# Designing a minibinder against a TetR-type C-terminal domain

The residue to notice first on this target is a histidine in a helix, with phenylalanines and a tyrosine for company. Together they offer a binder a surface that is mostly aromatic, with a little polarity mixed in. The target is the C-terminal domain, Firmicutes type, of a TetR-family transcriptional regulator from Eubacteriales. TetR-family proteins are bacterial regulators that control genes by binding DNA.

Target sequence: MEEIREVCNYFYENRNFYRKALKVEGQNSFSEHFREYCEPILKFRLSNYLLGDDIDDFELNFFTDAIVCTIERWLLEKDCMTSDELVDRLLRLVRRSTETLHEELNPKE

Starting binder sequence: SIKDKKENAKEVLKGALKHAKKYEKKVKANGGKSLLDDFKLAHSKVTAEQAKKEILKLEAEEEEAAAN

A model of the two together, with the target as the first chain:
């Protein structure tokens, strides 16, 4: 998640530019490139929460899409919160979600 | 308007090219060992390409409007 925090810091520091870039009509190249950056980081992080169990592709895609979409919406908000607050909120959501998933994948017997 | 959109796309192109130049130097300096700098460089290049396409689209629209 440190790599994602660093990119969010970068986007926040340059938010006037990236807000203008997001208005350029056409492909969602911002989203696709950012997704490619996030996905391997999330696969590694989520697998650690699952104690080395493989995250399936559906779950990985769900979390990756949700995080990317949330960050893009955040950049467009008129009164966007700081990148640190954003990432802290995302981390809390990911931790809670993966704890539930871990319990379902590894029930105590 | 077309004029406002074209002005925005030109600003984005200029900024994206400036970012790409900056991060190309950083990637060379770190020997391609920074995932973040690689992302910044690649993203800046794609942003510049999209801005160029938008400008060309808008110039074609201006020519059509002027012809009518």
């Amino acid at each position: 998640m440190e790599e994602i925090r660093e990119v969010c810091n970068y986007f926040y520091e340059n938010r006037n530019f990236y807000r203008k870039a997001l208005k350029v009509e056409g492909q969602n190249s911002f989203s696709e490139h950012f997704r490619e950056y996030c996905e391997p980081i999330l696969k590694f992080r989520l697998s650690n929460y699952l104690l080395g169990d493989d995250i399936d592709d559906f779950e990985l895609n769900f979390f990756t899409d949700a995080i990317v979409c949330t960050i893009e919406r955040w950049l467009l908000e008129k009164d966007c919160m700081t990148s640190d607050e954003l990432v802290d909120r995302l981390l809390r959501l990911v931790r809670r979600s993966t704890e539930t998933l871990h319990e379902e994948l590894n029930p105590k017997e | 308007s077309i004029k406002d959109k074209k002005e925005n796309a030109k600003e984005v192109l200029k900024g994206a090219l400036k970012h790409a130049k900056k991060y190309e130097k950083k990637v060379k300096a770190n020997g391609g060992k920074s995932l973040l700098d690689d992302f910044k460089l690649a993203h800046s290049k794609v942003t510049a390409e999209q801005a160029k396409k938008e400008i060309l689209k808008l110039e074609a629209e201006e020519e059509e409007a002027a012809a009518n």

That histidine is the target's His33, and its aromatic neighbors include Phe11, Phe34 and Tyr37. The binder is a 68-residue minibinder that meets the site with two helices. Helix 1 runs along the target's Phe17, Lys20 and Val24, while helix 2 covers the aromatic cluster and reaches the loop around Glu25 to Ser29.

Structures and binding changes alike are computed by a model, not measured at the bench. Each design below changes the incumbent, the best design so far, and replaces it only if it ranks higher.

## The aromatic cluster around His33

Problem: Phe39 sits on the binder's helix 2. What happens with Phe39→Asn, which trades a large aromatic ring for a small polar amide?

Solution: Phe39→Asn is predicted to diminish binding, so the starting design remains the incumbent. Phe39 touches the target's Val7, Phe11, His33, Phe34 and Tyr37; Asn39 keeps only Tyr37. Binder Ala16 picks up a contact with the target's Phe17, which doesn't make up the difference. A likely reason is that a small polar group is a poor substitute for a ring among aromatic and nonpolar neighbors.

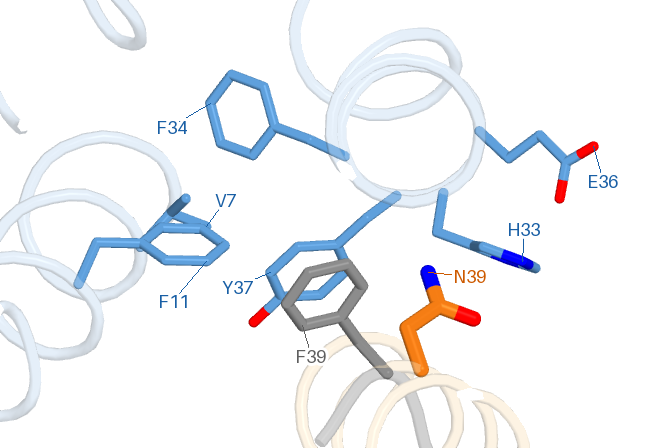
The Phe39→Asn replacement, with the old side chain in gray, the new one in orange and target residues including Val7, Phe11, His33, Phe34 and Tyr37 in blue. These views use one predicted model apiece and draw its polar contacts as dashes; the discussion ignores those that don't recur across predictions.

## Helix 2, from the loop back to His33

Problem: Farther along helix 2, can the binder's polar Gln50 give way to a greasy, branched side chain, Gln50→Ile?

Solution: This design ranks lower, and the incumbent stays. Gln50 lies against the target's Gln27 and Ser29, both polar, whereas Ile50 rests on Glu25 instead. A nonpolar side chain gains little beside a charged one, which may account for the loss. The binder's His19 also loses its contact with the target's Phe17, so the effect may not be purely local.

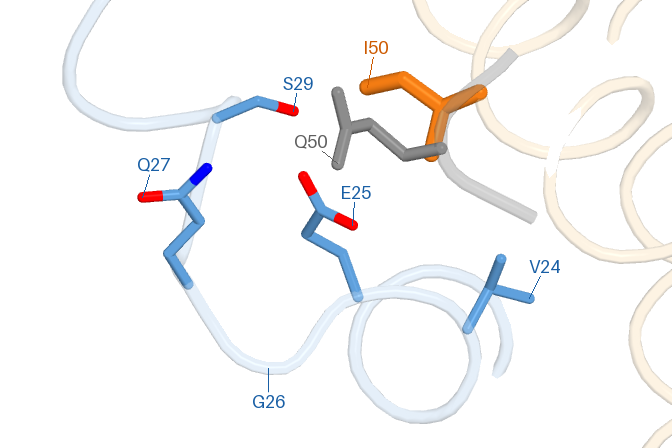
The Gln50→Ile replacement beside the target's Val24, Glu25, Gln27 and Ser29.

Problem: Ala42 is a small residue on the same helix of the binder. What does a longer, polar side chain do there, in Ala42→Asn?

Solution: Predicted binding is stronger with Ala42→Asn, and this design becomes the incumbent. Ala42 has only a marginal contact with the target's His33, while Asn42 rests firmly against it. The extra size and polarity plausibly suit a histidine. Other contacts shift too: binder His43 now hydrogen-bonds to the backbone of target Phe30, Gln50 to the backbone of Val24, and Lys5 takes over from Lys57 in a salt bridge with Glu25.

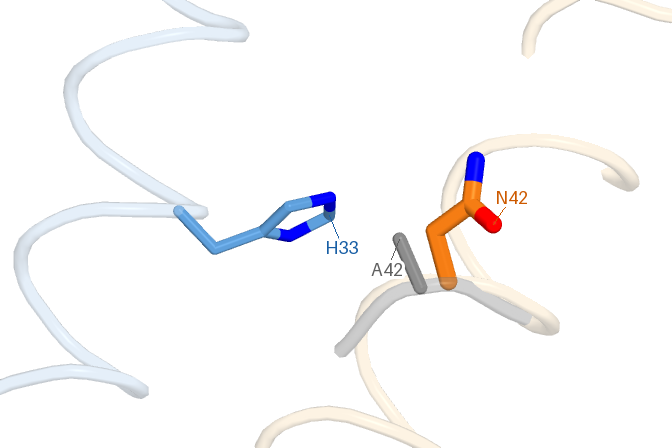
The Ala42→Asn replacement next to the target's His33.

## Lys20 and its neighbors, facing helix 1

Problem: The binder's Glu11 is an acidic residue on helix 1. Does Glu11→Asp, with the same charge on a shorter side chain, change anything?

Solution: The computed effect is neutral, and the incumbent keeps its place. Both Glu11 and Asp11 form a salt bridge with the target's Lys20. Since the negative charge is preserved, the shorter reach seems to cost little.

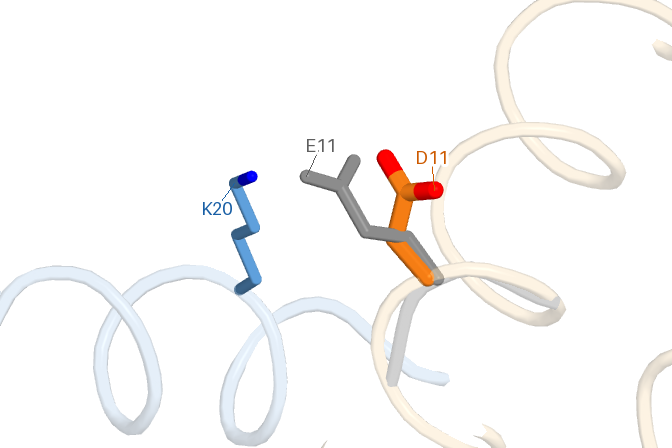
The Glu11→Asp replacement opposite the target's Lys20.

Problem: One position along helix 1, what follows from Val12→Pro in the binder?

Solution: Val12→Pro is computed to be strongly unfavorable, and it isn't carried forward. Val12 touches the target's Phe17, Lys20, Ala21 and Val24, and Pro12 gives up only Phe17. That seems too small a change for so large a drop. Proline is known to disrupt helices, so the likelier cause is damage to helix 1 itself. The hydrogen bond from binder Asn8 to the backbone of Lys20 disappears as well.

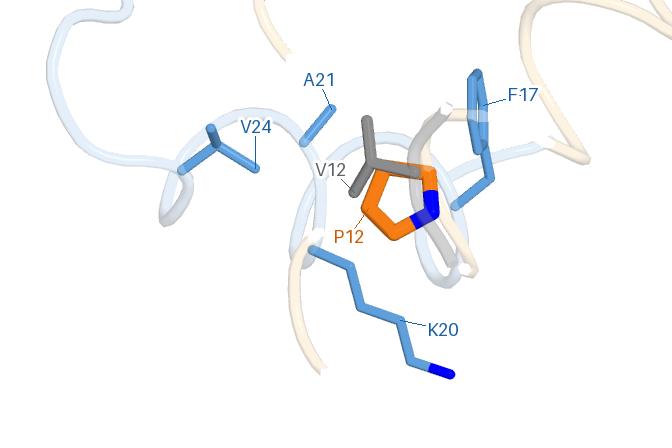
The Val12→Pro replacement near the target's Phe17, Lys20, Ala21 and Val24.

Problem: Asn8 lies one turn before Val12 on the binder's helix 1. Can a big aromatic side chain, Asn8→Tyr, use the space better?

Solution: This replacement is predicted to destabilize the complex, and the incumbent is unchanged. Tyr8 keeps Asn8's hydrogen bond to the backbone of the target's Lys20 and adds contacts with Lys20, Lys23 and Val24. Elsewhere, though, binder Val12 loses Phe17 and Gln50 loses Val24. Perhaps the larger side chain gains its own contacts at its neighbors' expense.

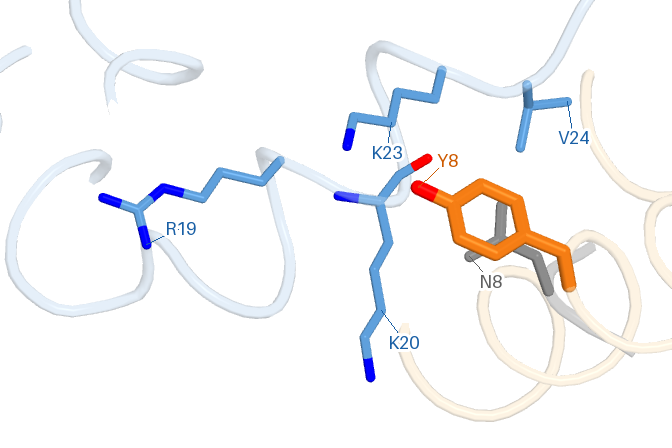
The Asn8→Tyr replacement with the target's Lys20, Lys23 and Val24.

## The margins of the two helices

Problem: Leu35 is near the start of the binder's helix 2. Does the shape of its nonpolar side chain matter, as tested by Leu35→Ile?

Solution: Predicted binding is essentially unchanged, so the incumbent stands. Leu35 touches only the target's Tyr37, and Ile35 has even less contact with it. The position appears to be peripheral, where a slight change of shape has little to act on.

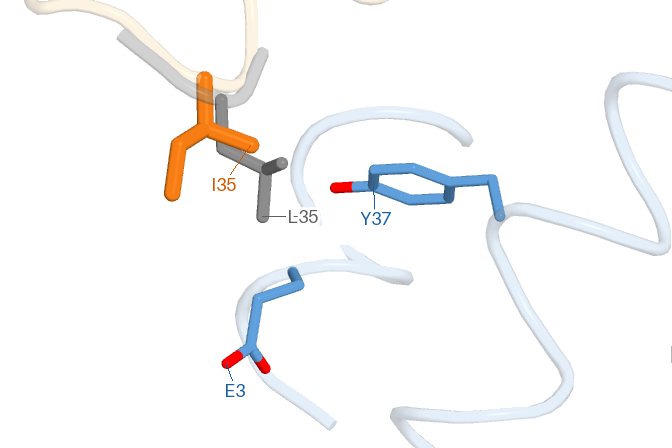
The Leu35→Ile replacement near the target's Glu3 and Tyr37.

Problem: Two replacements come together here, Ala16→Gly on the binder's helix 1 and Lys57→Leu on helix 2. What do they do as a pair?

Solution: The pair ranks level with the incumbent, which is kept. Residue 16 has only a glancing contact with the target's Phe17 before and after, and residue 57 has no lasting contact either way. Binder Thr47 gains a contact with Phe17. With so little at stake at either position, a flat result is unsurprising, although opposite small effects could also cancel.

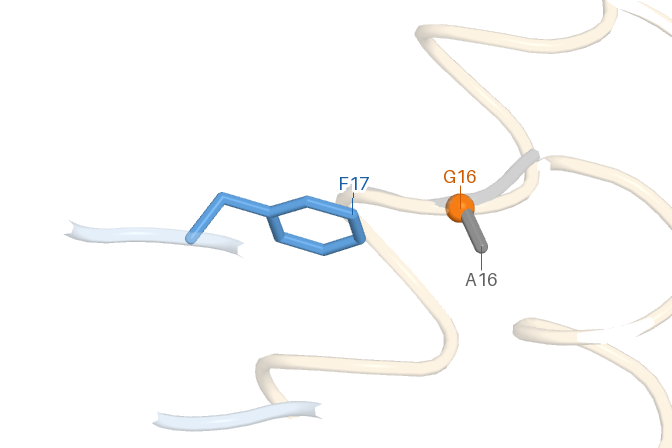
The Ala16→Gly replacement beside the target's Phe17.

Problem: Another pair falls on the binder's helix 2: Phe39→Leu, which swaps a ring for a smaller nonpolar side chain, and Glu54→Arg, which reverses a charge. How does the combination fare?

Solution: It ranks far lower, and the incumbent remains. In the incumbent, Phe39 covers the target's Val7, Phe11, His33, Phe34 and Tyr37, while Glu54 lies against Val24 and Glu25, the latter with the same negative charge. The model reaches no clear placement for the new pair, so its contacts can't be read. Nor can the loss be assigned to one replacement from this design.

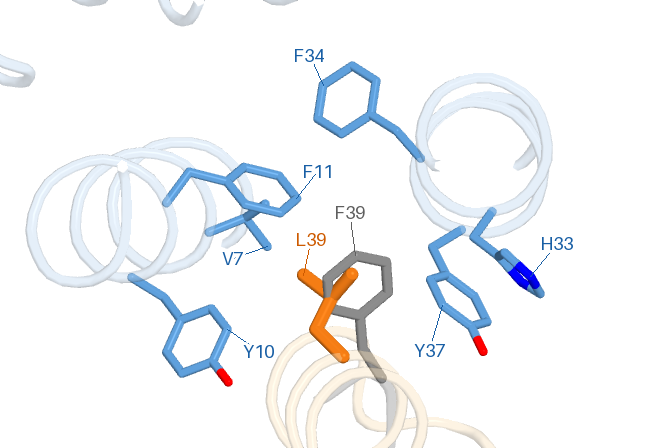
The Phe39→Leu replacement among the target's Val7, Tyr10, Phe11, His33, Phe34 and Tyr37.

Problem: How much side chain does binder position 35 need, if Leu35→Ala removes most of it?

Solution: Again there is no real change in predicted binding, and the incumbent holds. Leu35 touches the target's Tyr37, and Ala35 scarcely reaches it. The contact with Tyr37 seems to contribute little here.

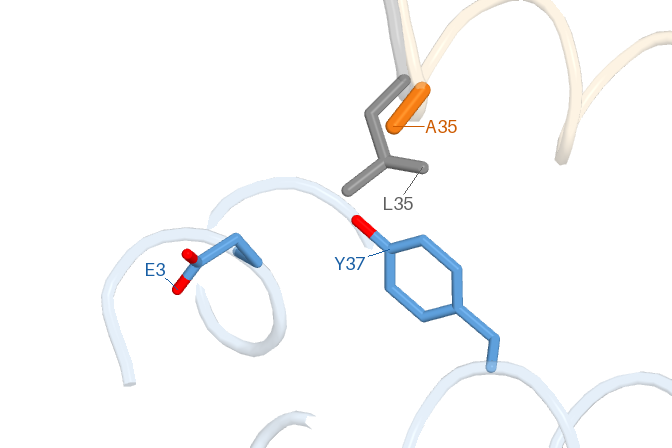
The Leu35→Ala replacement near the target's Glu3 and Tyr37.

## Phe17 and the aromatic cluster

Problem: His19 is on the binder's helix 1. What if its partly polar ring becomes a fully nonpolar one, His19→Phe?

Solution: His19→Phe is predicted to boost binding and becomes the new incumbent, alongside Asn42. His19 touches the target's Phe17; Phe19 keeps that contact and adds Asn14. A nonpolar aromatic ring is a natural partner for another phenylalanine, which probably helps.

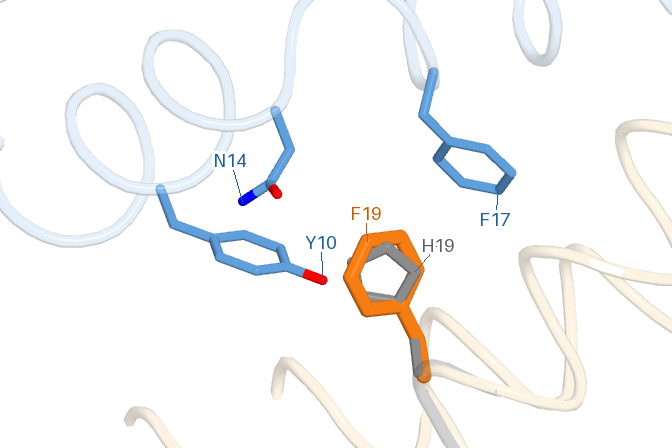
The His19→Phe replacement with the target's Tyr10, Asn14 and Phe17.

Problem: In this new incumbent, what does Phe39→Leu do by itself on the binder's helix 2?

Solution: Alone, it is computed to be unfavorable, and Phe39 stays. Leu39 holds on to the target's Val7 and Tyr37 but loses Phe11, His33 and Phe34. Binder Gln50 also drops its hydrogen bonds to the backbones of Val24 and Phe30. Leucine is nonpolar but smaller and has no ring, so it probably fills this aromatic site less well.

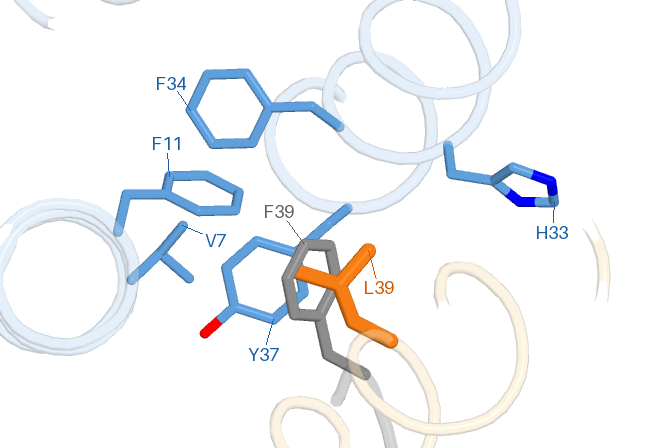
The Phe39→Leu replacement with the target's Val7, Phe11, His33, Phe34 and Tyr37.

Problem: Would a longer, flexible nonpolar side chain serve at the same binder position, in Phe39→Met?

Solution: Predicted binding is weaker here too, and the incumbent is retained. Met39, like Leu39, touches only Val7 and Tyr37 of the five target residues that Phe39 reaches. Length without an aromatic ring doesn't appear to be enough.

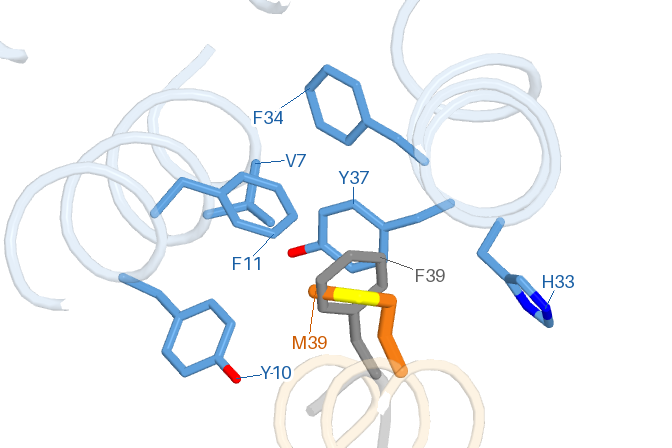
The Phe39→Met replacement with the target's Val7, Tyr10, Phe11, His33, Phe34 and Tyr37.

## Both helices across the site

Problem: Now that the binder carries Phe19, does Glu11→Asp on helix 1 behave differently?

Solution: It makes no clear difference to predicted binding, and the incumbent continues. The salt bridge with the target's Lys20 is present with either acid, consistent with charge mattering more than length.

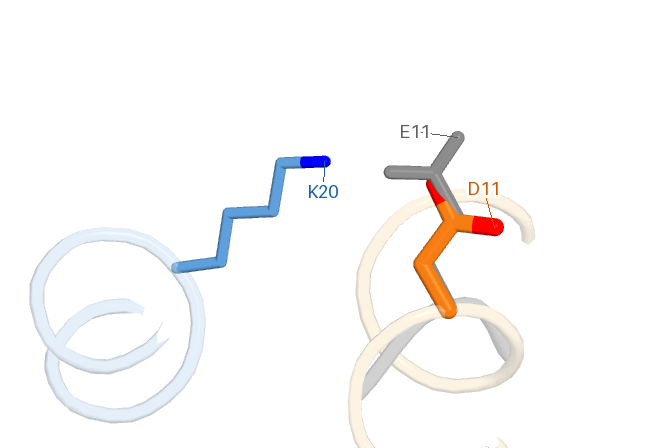
The Glu11→Asp replacement facing the target's Lys20 in the newer incumbent.

Problem: Lys53 is on the binder's helix 2. What comes of exchanging its charge for a nonpolar side chain, Lys53→Leu?

Solution: The design ranks about even with the incumbent, which isn't replaced. Neither Lys53 nor Leu53 makes a lasting contact with the target. Binder Gln50 loses its hydrogen bonds to the backbones of Val24 and Phe30, yet the prediction hardly moves, and the contacts don't explain why.

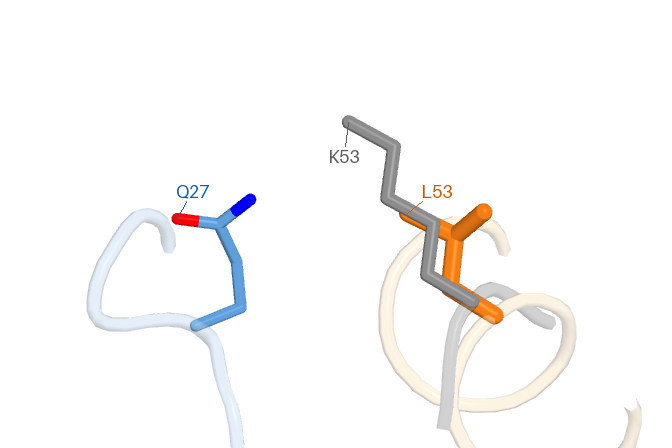
The Lys53→Leu replacement near the target's Gln27.

Problem: How does the newer incumbent take Phe39→Asn, the small polar replacement on the binder's helix 2?

Solution: It is predicted to weaken binding severely, and Phe39 is kept. Asn39 retains only the target's Tyr37. Nearby, binder Leu36 trades Val7 for Tyr37, and the hydrogen bonds from His43 to the backbone of Phe30 and from Gln50 to the backbone of Val24 are gone. Losing a large nonpolar ring from this aromatic site is the likeliest cause.

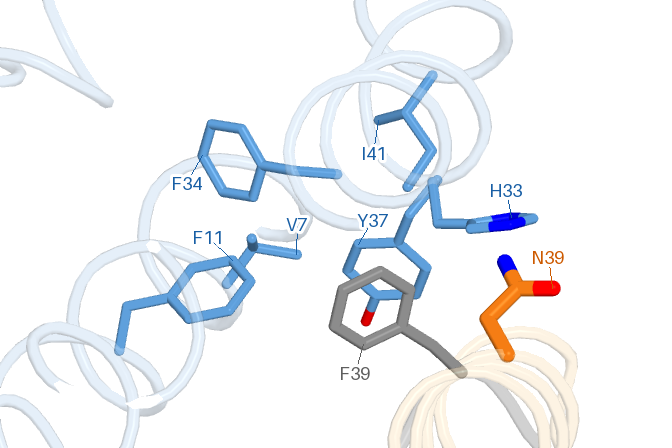
The Phe39→Asn replacement with the target's Val7, Phe11, His33, Phe34 and Tyr37 in the newer incumbent.

Problem: Two replacements on the binder's helix 2 arrive together: Leu35→Lys, nonpolar to positively charged, and His43→Leu, partly polar to nonpolar. What is their joint effect?

Solution: Together they are predicted to stabilize the complex, and this design becomes the incumbent. His43 touches the target's Phe11, Phe30 and His33 and hydrogen-bonds to the backbone of Phe30. Leu43 gives up that bond but keeps all three contacts and adds Tyr18. A nonpolar side chain may well suit these mostly aromatic neighbors. Residue 35 barely meets Tyr37 before or after, but neither replacement is tested alone, so the credit stays shared.

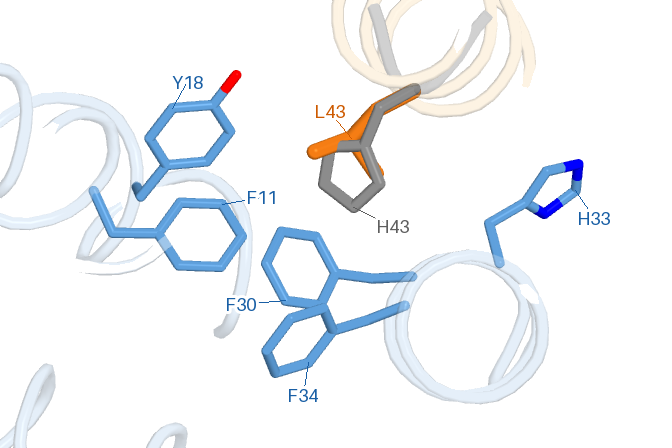
The His43→Leu replacement with the target's Phe11, Tyr18, Phe30, His33 and Phe34.

The last incumbent is the best design overall. It carries Phe19, Lys35, Asn42 and Leu43, and its predicted binding is far stronger than that of the starting design.

Final binder sequence: SIKDKKENAKEVLKGALKFAKKYEKKVKANGGKSKLDDFKLNLSKVTAEQAKKEILKLEAEEEEAAAN

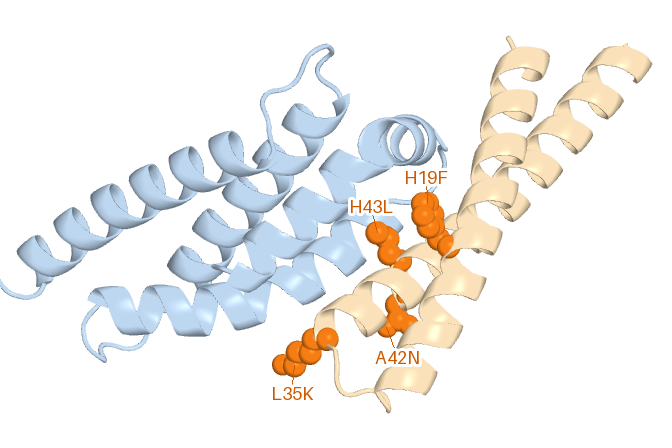
The whole final complex, with the target in pale blue, the binder in pale orange and the side chains that differ from the start as orange spheres.

## What this target wants from a binder

The predictions favor a large aromatic side chain at binder position 39, against the target's Val7, Phe11, His33, Phe34 and Tyr37. Leucine, methionine and asparagine each rank lower there on their own. Phenylalanine is also favored at position 19, beside the target's Phe17 and Asn14. Leucine at position 43 looks promising among Phe11, Tyr18, Phe30 and His33, though it is only seen together with Lys35.

Polar groups have their own places. An acid at position 11 pairs with the target's Lys20, and glutamate and aspartate do about equally well. Asparagine is favored over alanine at position 42, next to His33. Asparagine also beats tyrosine at position 8, where added bulk brings contacts but a lower rank. Glutamine beats isoleucine at position 50, although its hydrogen bonds come and go without tracking the predictions.

Proline at position 12 is best avoided, most likely because helix 1 needs to stay intact. Position 35 tolerates isoleucine and alanine, and position 53 tolerates leucine, so these margins offer little to gain from the changes tried. Arginine at position 54 remains an open question, since it appears only alongside the loss of Phe39.